A tryptophan on a strand of the target, the molybdopterin synthase catalytic subunit from Gammaproteobacteria, offers a broad aromatic surface to the helix of a 67-residue minibinder. All structures and binding effects described here are computational estimates and would have to be confirmed by experiment.

Target sequence: MANTAEVIISPQPFDLARMNQAIQESQGESGASVIFTGAVRVSDAEAGLTGMTLEHYPGMTEKQLAQIIGEAKKRWRLNKIYVAHRVGYLKPGEPIVFVGVSGLHRAESFSAAQFIMDYLKQKATFWKKEHYGDKEVWVEAKASDEKAAERWI

Starting binder: MEKPERKIELIKVEKERDKELDLPVIRIIFLLEGKKREIELGGFSEEASAEEIEEKAKEFLKWVARR

Co-folded model of the target and the binder:
């Protein structure tokens, strides 16, 4: 189990500065850290998006996050991993995800951060509903008869 | 106001390994309102039985149907 790992699935906005500080403070003997953040794009609001609801499948999502953190620790020699993902209602500009990784070497820190992000985008059970005023649109699983377009936009 | 459940029918569940991530996944093929859909999910042991993955896929699709 990741003894310093922090997995948070939060219905409340989270504080990116505090999360970044937690990664930086863990850098005692570590030489490198990588931080990735994603947010609801403000440019989507110009196209009419008024908000976004993120849902997750309770229990399964937490297990998925714990597994990917454990797998990253097996593959790379890391000091600290911190992953937070928002659920609930978000406005444009609000943070969706934080992935912070620290370790001795930058190559391993980058690899682990990218590995975790790729998993979150492709294999985790987050489900998105977009709001356009009073109109709601679920972003569904890709129809199997569609062309091979980007699965995870 | 009560939301009607969408009609979902499980077609197939397969164990697979994602080549890029090198991780076990399950691939779920199902009908959603008559349209064929496909999704891959992590969070499963390589040692999970066929019965375990099918049960979990059904639980997940039941959750999806209520969305």
């Amino acid at each position: 189990m990741a003894n310093t790992a922090e997995v948070i699935i939060s219905p409340q906005p989270f504080d990116l500065a505090r999360m970044n500080q937690a990664i930086q403070e863990s850098q005692g003997e570590s030489g490198a850290s990588v931080i990735f953040t994603g947010a609801v794009r403000v440019s989507d609001a110009e196209a009419g998006l008024t908000g976004m609801t993120l849902e997750h499948y309770p229990g399964m999502t937490e297990k998925q996050l714990a597994q990917i953190i454990g797998e990253a620790k097996k593959r790379w020699r890391l000091n600290k991993i911190y992953v937070a993902h928002r659920v609930g209602y978000l406005k444009p500009g609000e943070p969706i995800v934080f992935v912070g990784v620290s370790g001795l070497h930058r190559a391993e820190s980058f690899s682990a951060a990218q590995f975790i992000m790729d998993y979150l985008k492709q294999k985790a059970t987050f489900w998105k509903k977009e709001h356009y005023g009073d109109k709601e649109v679920w972003v569904e699983a890709k129809a199997s008869d569609e062309k091979a377009a980007e699965r995870w936009i | 106001m009560e939301k009607p459940e969408r009609k979902i029918e499980l077609i197939k569940v397969e164990k697979e390994r994602d080549k890029e991530l090198d991780l076990p996944v399950i691939r779920i093929i199902f009908l959603l309102e008559g349209k064929k859909r496909e999704i891959e999910l992590g969070g499963f042991s390589e040692e999970a039985s066929a019965e375990e993955i099918e049960e979990k896929a059904k639980e997940f699709l039941k959750w999806v149907a209520r969305r």

That tryptophan, Trp127, initially meets the binder's Ile39, Phe60, Trp63 and Val64, while the binder's strands and loops reach the target's helices around Tyr119 and Lys123. Each round tests one mutation against the template, the best design so far.

## Round 1: Arg67

Mutating arginine 67 to histidine, at the binder's C-terminus, is predicted to diminish binding. The arginine lies against the target's Trp138 and forms a salt bridge with its Glu55. Histidine yields no reliable pose; being shorter and mostly neutral, it probably cannot replace that charge pair.

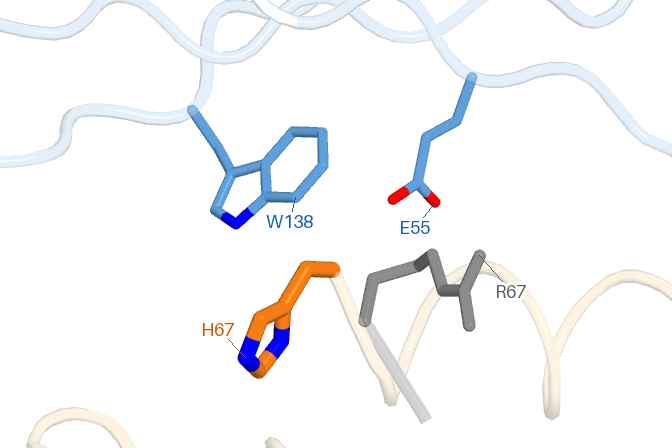
Arginine 67 (gray) to histidine (orange), with the target's Glu55 and Trp138 in blue. Dashes in these pictures mark polar contacts in a single prediction; a bond that most other predictions lack is treated as absent in the text.

## Round 2: Lys3

With lysine 3 to arginine, in the binder's N-terminal loop, predicted binding is essentially unchanged. A close approach to the target's like-charged Lys129 gives way to a glancing contact with its Glu136. Elsewhere, binder Arg37 gains a salt bridge and Glu38 loses a backbone hydrogen bond, perhaps an even trade. The template keeps lysine.

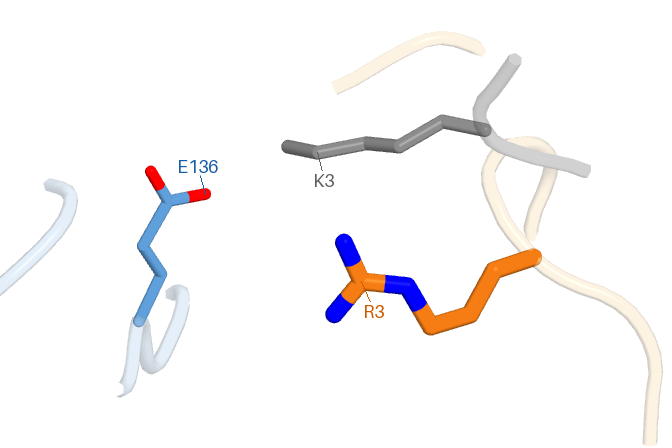
Lysine 3 to arginine near target Glu136, with the old binder overlaid on the new pose.

## Round 3: Leu21

Changing leucine 21 to histidine leaves predicted affinity about level. This loop leucine rests against the target's Phe115, Tyr119 and Lys123. Histidine exchanges Lys123 for target Ile68 and Asp118 and hydrogen bonds to the backbone of Phe115 and Tyr119. Losses nearby, including the salt bridge from binder Asp18, may cancel those gains, and histidine is not adopted.

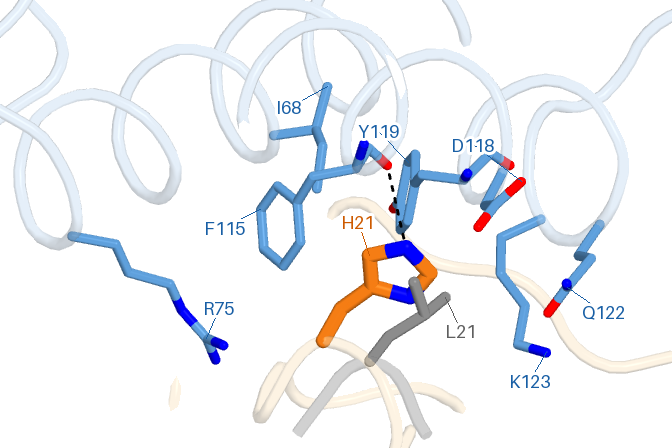
Leucine 21 to histidine among target Ile68, Phe115, Asp118, Tyr119 and Lys123.

## Round 4: Glu40

Predicted affinity decreases on mutating glutamate 40 to asparagine. From the binder's third strand, the glutamate forms a salt bridge with target Lys123. The variant cannot be placed with confidence, plausibly because a shorter, neutral amide gives up that attraction.

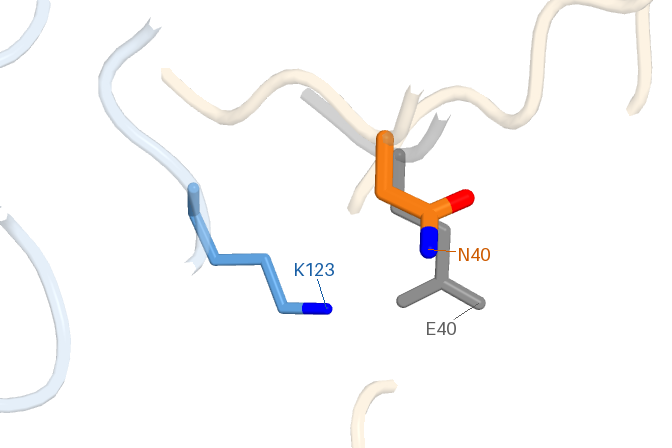
Glutamate 40 to asparagine beside target Lys123.

## Round 5: Asp18

A binder carrying aspartate 18 to phenylalanine is predicted to bind more weakly. This first-strand aspartate also touches target Lys123 and pairs with its charge. No dependable pose emerges for phenylalanine, but this round and the previous one suggest that the lysine favors having both acidic partners.

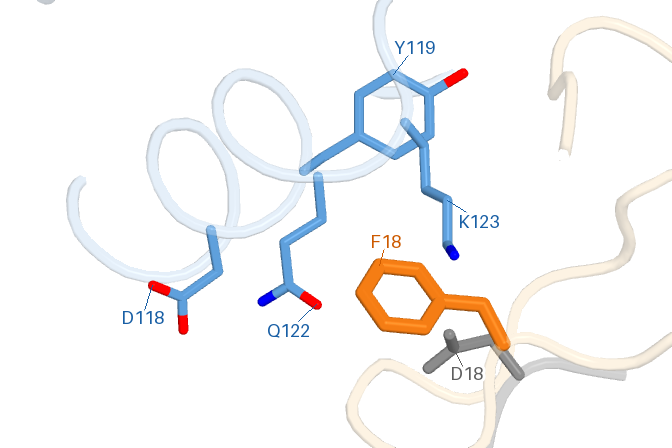
Aspartate 18 to phenylalanine near target Asp118, Tyr119, Gln122 and Lys123.

## Round 6: Phe60

In the binder's helix, phenylalanine 60 to isoleucine makes little difference to predicted binding. The ring touches the target's Tyr57, Thr125 and Trp127, whereas isoleucine touches its Tyr57 and Met60. Binder Leu41 and Phe44 also settle against Met60, possibly making up for the reduced coverage of Trp127. Phenylalanine stays.

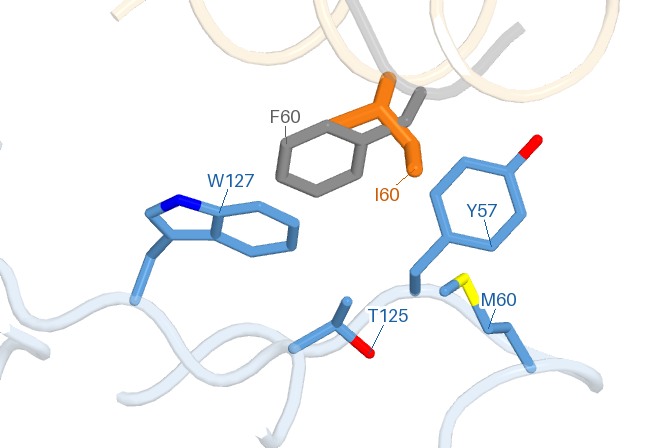
Phenylalanine 60 to isoleucine with target Tyr57, Met60, Thr125 and Trp127.

## Round 7: Lys36

Predicted binding is effectively unchanged by lysine 36 to methionine, in the binder's third strand. Both residues touch target Ser144 and share a backbone hydrogen bond with it, which needs no particular side chain. Methionine also reaches target Ala149, apparently to little effect, and is not retained.

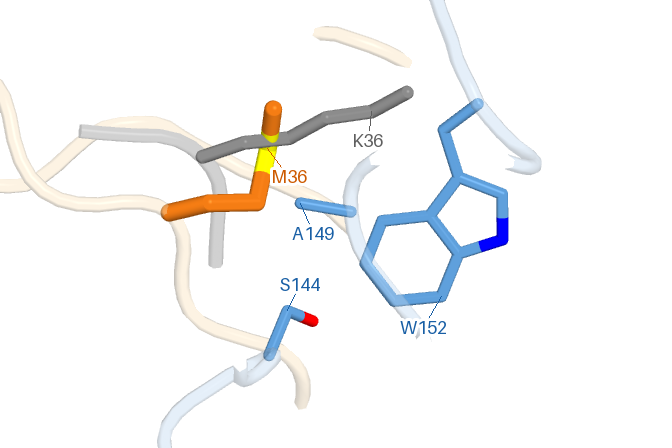
Lysine 36 to methionine near target Ser144, Ala149 and Trp152.

## Round 8: Arg37

Next along the strand, arginine 37 to leucine is predicted to bind about as tightly as the template. Leucine keeps contact with target Ala141 and adds Lys142, but loses arginine's hydrogen bond to the Ala141 backbone. Added packing seems to balance lost hydrogen bonding, and the template stands.

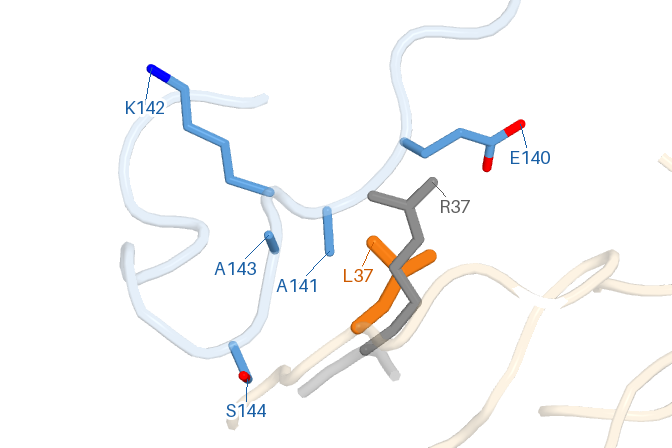
Arginine 37 to leucine alongside the target's Glu140 through Ser144.

## Round 9: Gly43

Mutating glycine 43 to tyrosine reduces predicted binding. The glycine sits in a binder loop whose backbone hydrogen bonds to the target's Gln67 and Tyr119. The variant has no trustworthy pose; a bulky ring may prevent the close approach those bonds require.

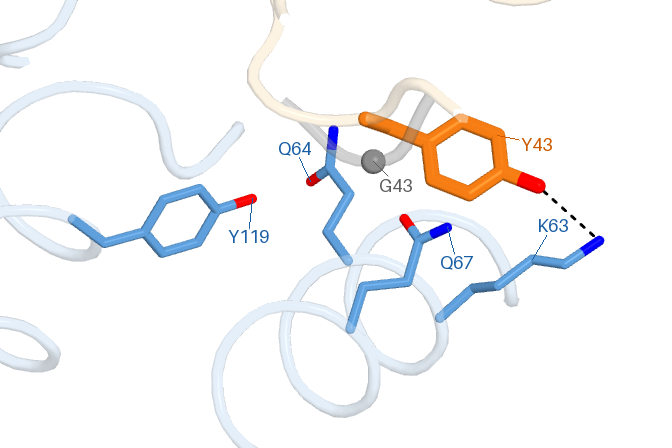
Glycine 43 to tyrosine with target Lys63, Gln64, Gln67 and Tyr119.

## Round 10: Leu21

Leucine 21 to phenylalanine is predicted to boost binding, and this design becomes the template. The ring keeps leucine's contacts with the target's Phe115, Tyr119 and Lys123 and extends to its Ile68, Asp118 and Trp152. The pose shifts, with binder Glu20 taking over backbone hydrogen bonding to target Arg75. A large nonpolar ring probably fills this aromatic pocket better than either leucine or the more polar histidine.

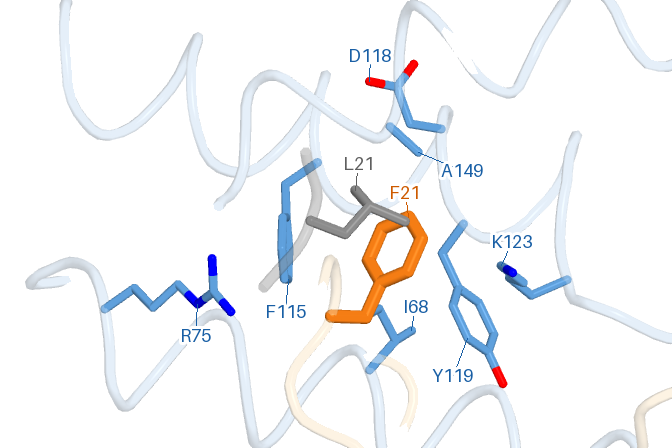
Leucine 21 to phenylalanine among target Ile68, Arg75, Phe115, Tyr119 and Lys123.

## Round 11: Lys19

On the new template, lysine 19 to proline leaves predicted affinity much the same. Either residue in this binder loop only grazes target Ile153, so there seems little to gain or lose. Proline is not carried forward.

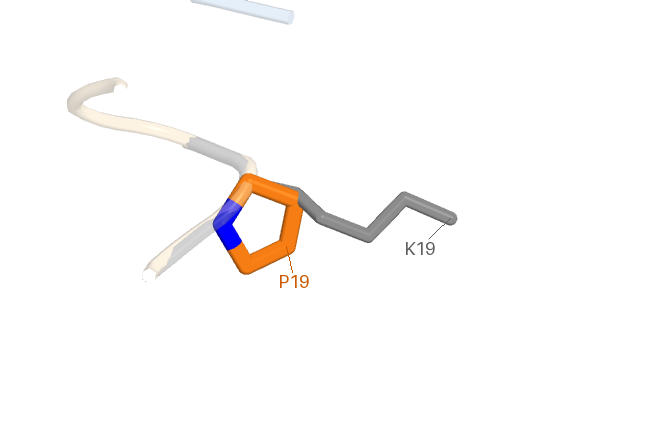
Lysine 19 to proline, with no target residue near enough to show.

## Round 12: Gly43

Predicted affinity decreases sharply with glycine 43 to glutamate. The backbone hydrogen bond to target Gln67 survives, and glutamate adds a salt bridge to target Lys63. However, the binder's neighboring Phe44 loses its hold on the target's Met60 and Gln67, suggesting that a disturbed loop costs more than the charge pair returns.

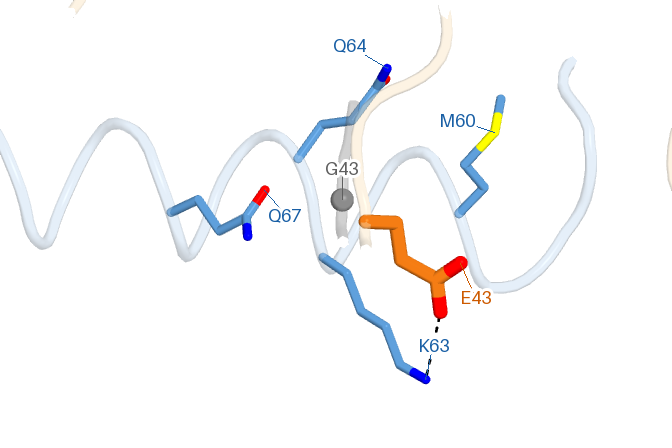
Glycine 43 to glutamate with target Met60, Lys63, Gln64 and Gln67.

## Round 13: Leu23

In the binder's second strand, leucine 23 to glutamate is predicted to diminish binding greatly. Leucine nestles against the target's Gln67 and Ile68, while the variant finds no convincing placement. A carboxylate is probably ill suited to this partly nonpolar patch and may be repelled by target Glu71.

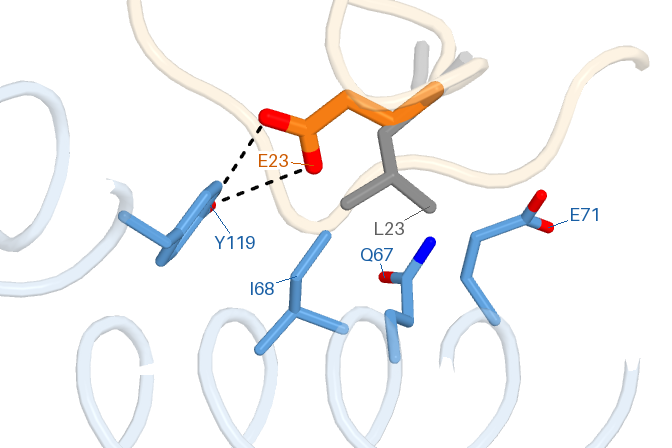
Leucine 23 to glutamate near target Gln67, Ile68, Glu71 and Tyr119.

## Round 14: Phe44

Predicted binding holds roughly steady after phenylalanine 44 to leucine. This binder loop position loses its contact with target Met60 but retains the backbone hydrogen bond to target Gln67, so the backbone may matter more than the ring. The template keeps phenylalanine.

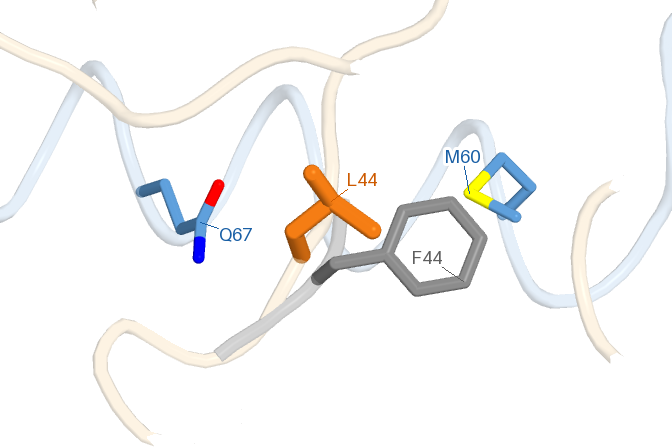
Phenylalanine 44 to leucine beside target Met60 and Gln67.

## Round 15: Gly43

With glycine 43 to asparagine, the design is predicted to bind far more weakly. The pose is too uncertain to tell whether the backbone hydrogen bond to target Gln67 persists. Asparagine is neutral and fairly small, so charge or great bulk alone seems unlikely to explain this position's sensitivity.

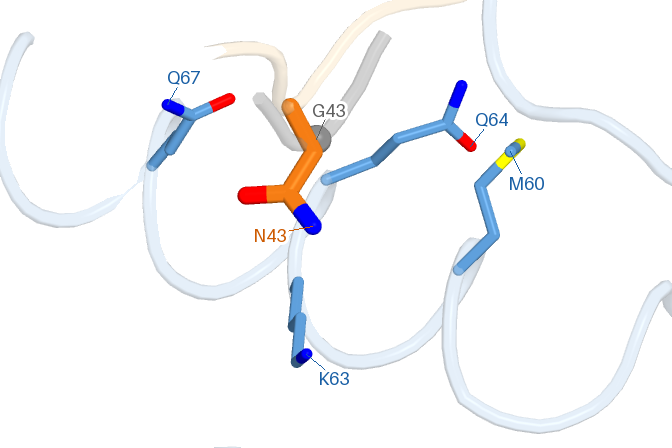
Glycine 43 to asparagine near target Met60, Lys63, Gln64 and Gln67.

## Round 16: Phe21

Predicted binding is greatly reduced by phenylalanine 21 to valine. The ring spans the target's pocket from Ile68 to Trp152, and a short, branched side chain presumably leaves much of that space empty, though no reliable pose is available to show it.

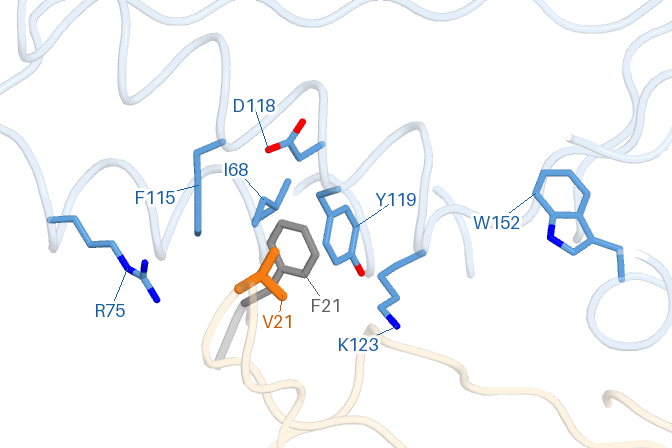
Phenylalanine 21 to valine among target Ile68, Phe115, Tyr119 and Trp152.

## Round 17: Gly43

Glycine 43 to aspartate brings a large decrease in predicted affinity. Like glutamate, aspartate pairs with target Lys63 and keeps the backbone bond to Gln67, while binder Phe44 loses its contacts. Binder Gly42 also loses its hydrogen bond to target Gln64. Taken together, the replacements suggest that this loop needs glycine's tiny size or backbone freedom.

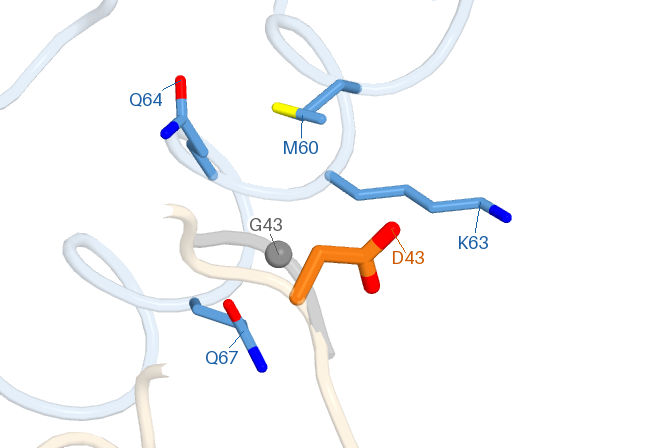
Glycine 43 to aspartate with target Met60, Lys63, Gln64 and Gln67.

## Round 18: Trp63

Tryptophan 63 to tyrosine, in the binder's helix, is predicted to boost binding greatly and joins Phe21 in the template. Tyrosine stays against the target's Tyr57 and Trp127 while trading its His56 for Pro58, and binder Glu59 gains contact with Tyr57. The smaller ring may let the helix sit more snugly, although these modest changes do not fully explain so large an effect.

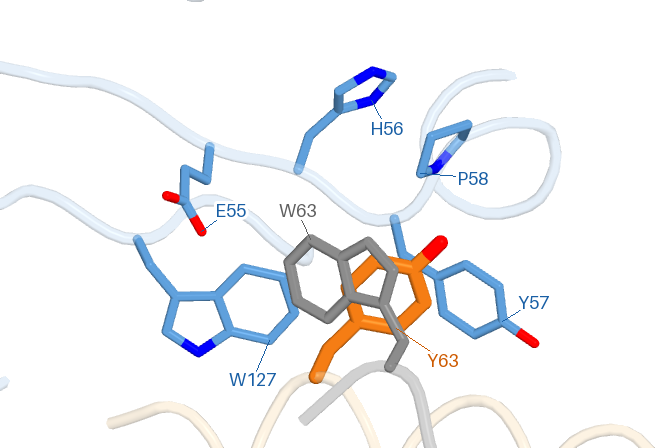
Tryptophan 63 to tyrosine with target His56, Tyr57, Pro58 and Trp127.

## Round 19: Leu41

After leucine 41 to threonine, in the third strand, the binder is predicted to bind much more weakly. Leucine leans on target Tyr57, whereas threonine hydrogen bonds to the target's Gln64 and Thr125. Binder Glu59 also loses a hydrogen bond to Tyr57. The new polar bonds, which must compete with water, probably fail to repay the losses around that ring.

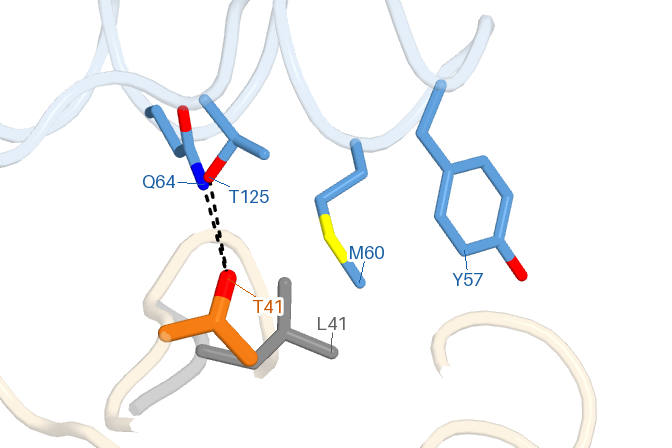
Leucine 41 to threonine near target Tyr57, Met60, Gln64 and Thr125.

## What the predictions favor

The best design combines leucine 21 to phenylalanine with tryptophan 63 to tyrosine. It is predicted to bind far more tightly than the starting binder, and its interface is modelled with confidence.

Final binder: MEKPERKIELIKVEKERDKEFDLPVIRIIFLLEGKKREIELGGFSEEASAEEIEEKAKEFLKYVARR

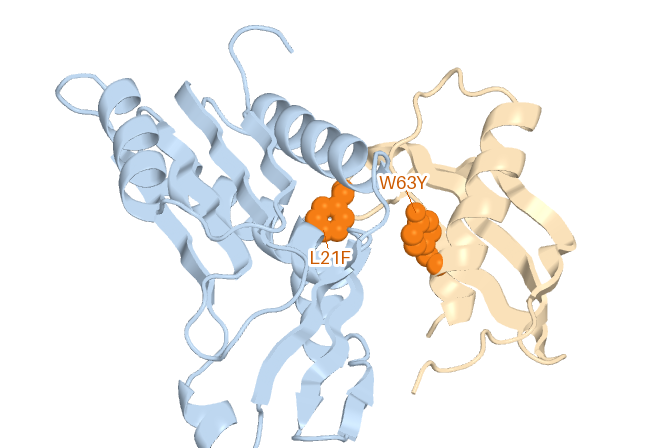
The final complex, with the target pale blue, the binder pale orange and side chains that differ from the start as orange spheres.

The predictions favor well-fitted aromatic rings in two places. At binder position 21, phenylalanine suits the pocket around the target's Phe115, Tyr119 and Trp152. At position 63, tyrosine does better than the larger tryptophan against the target's Tyr57 and Trp127. Nonpolar binder residues support both patches: Leu23, Leu41 and either phenylalanine or isoleucine at position 60.

They also favor acidic side chains at binder positions 18 and 40 for target Lys123, arginine at 67 for the target's Glu55 and Trp138, and glycine at 43, where the loop backbone meets the target's Gln64 and Gln67. Binder positions 3, 19, 36, 37 and 44 tolerate the substitutions tried. The changes to avoid are shrinking position 21 to valine, making Leu23 or Leu41 polar, removing those charge pairs, and giving position 43 a side chain, even one that offers a new salt bridge.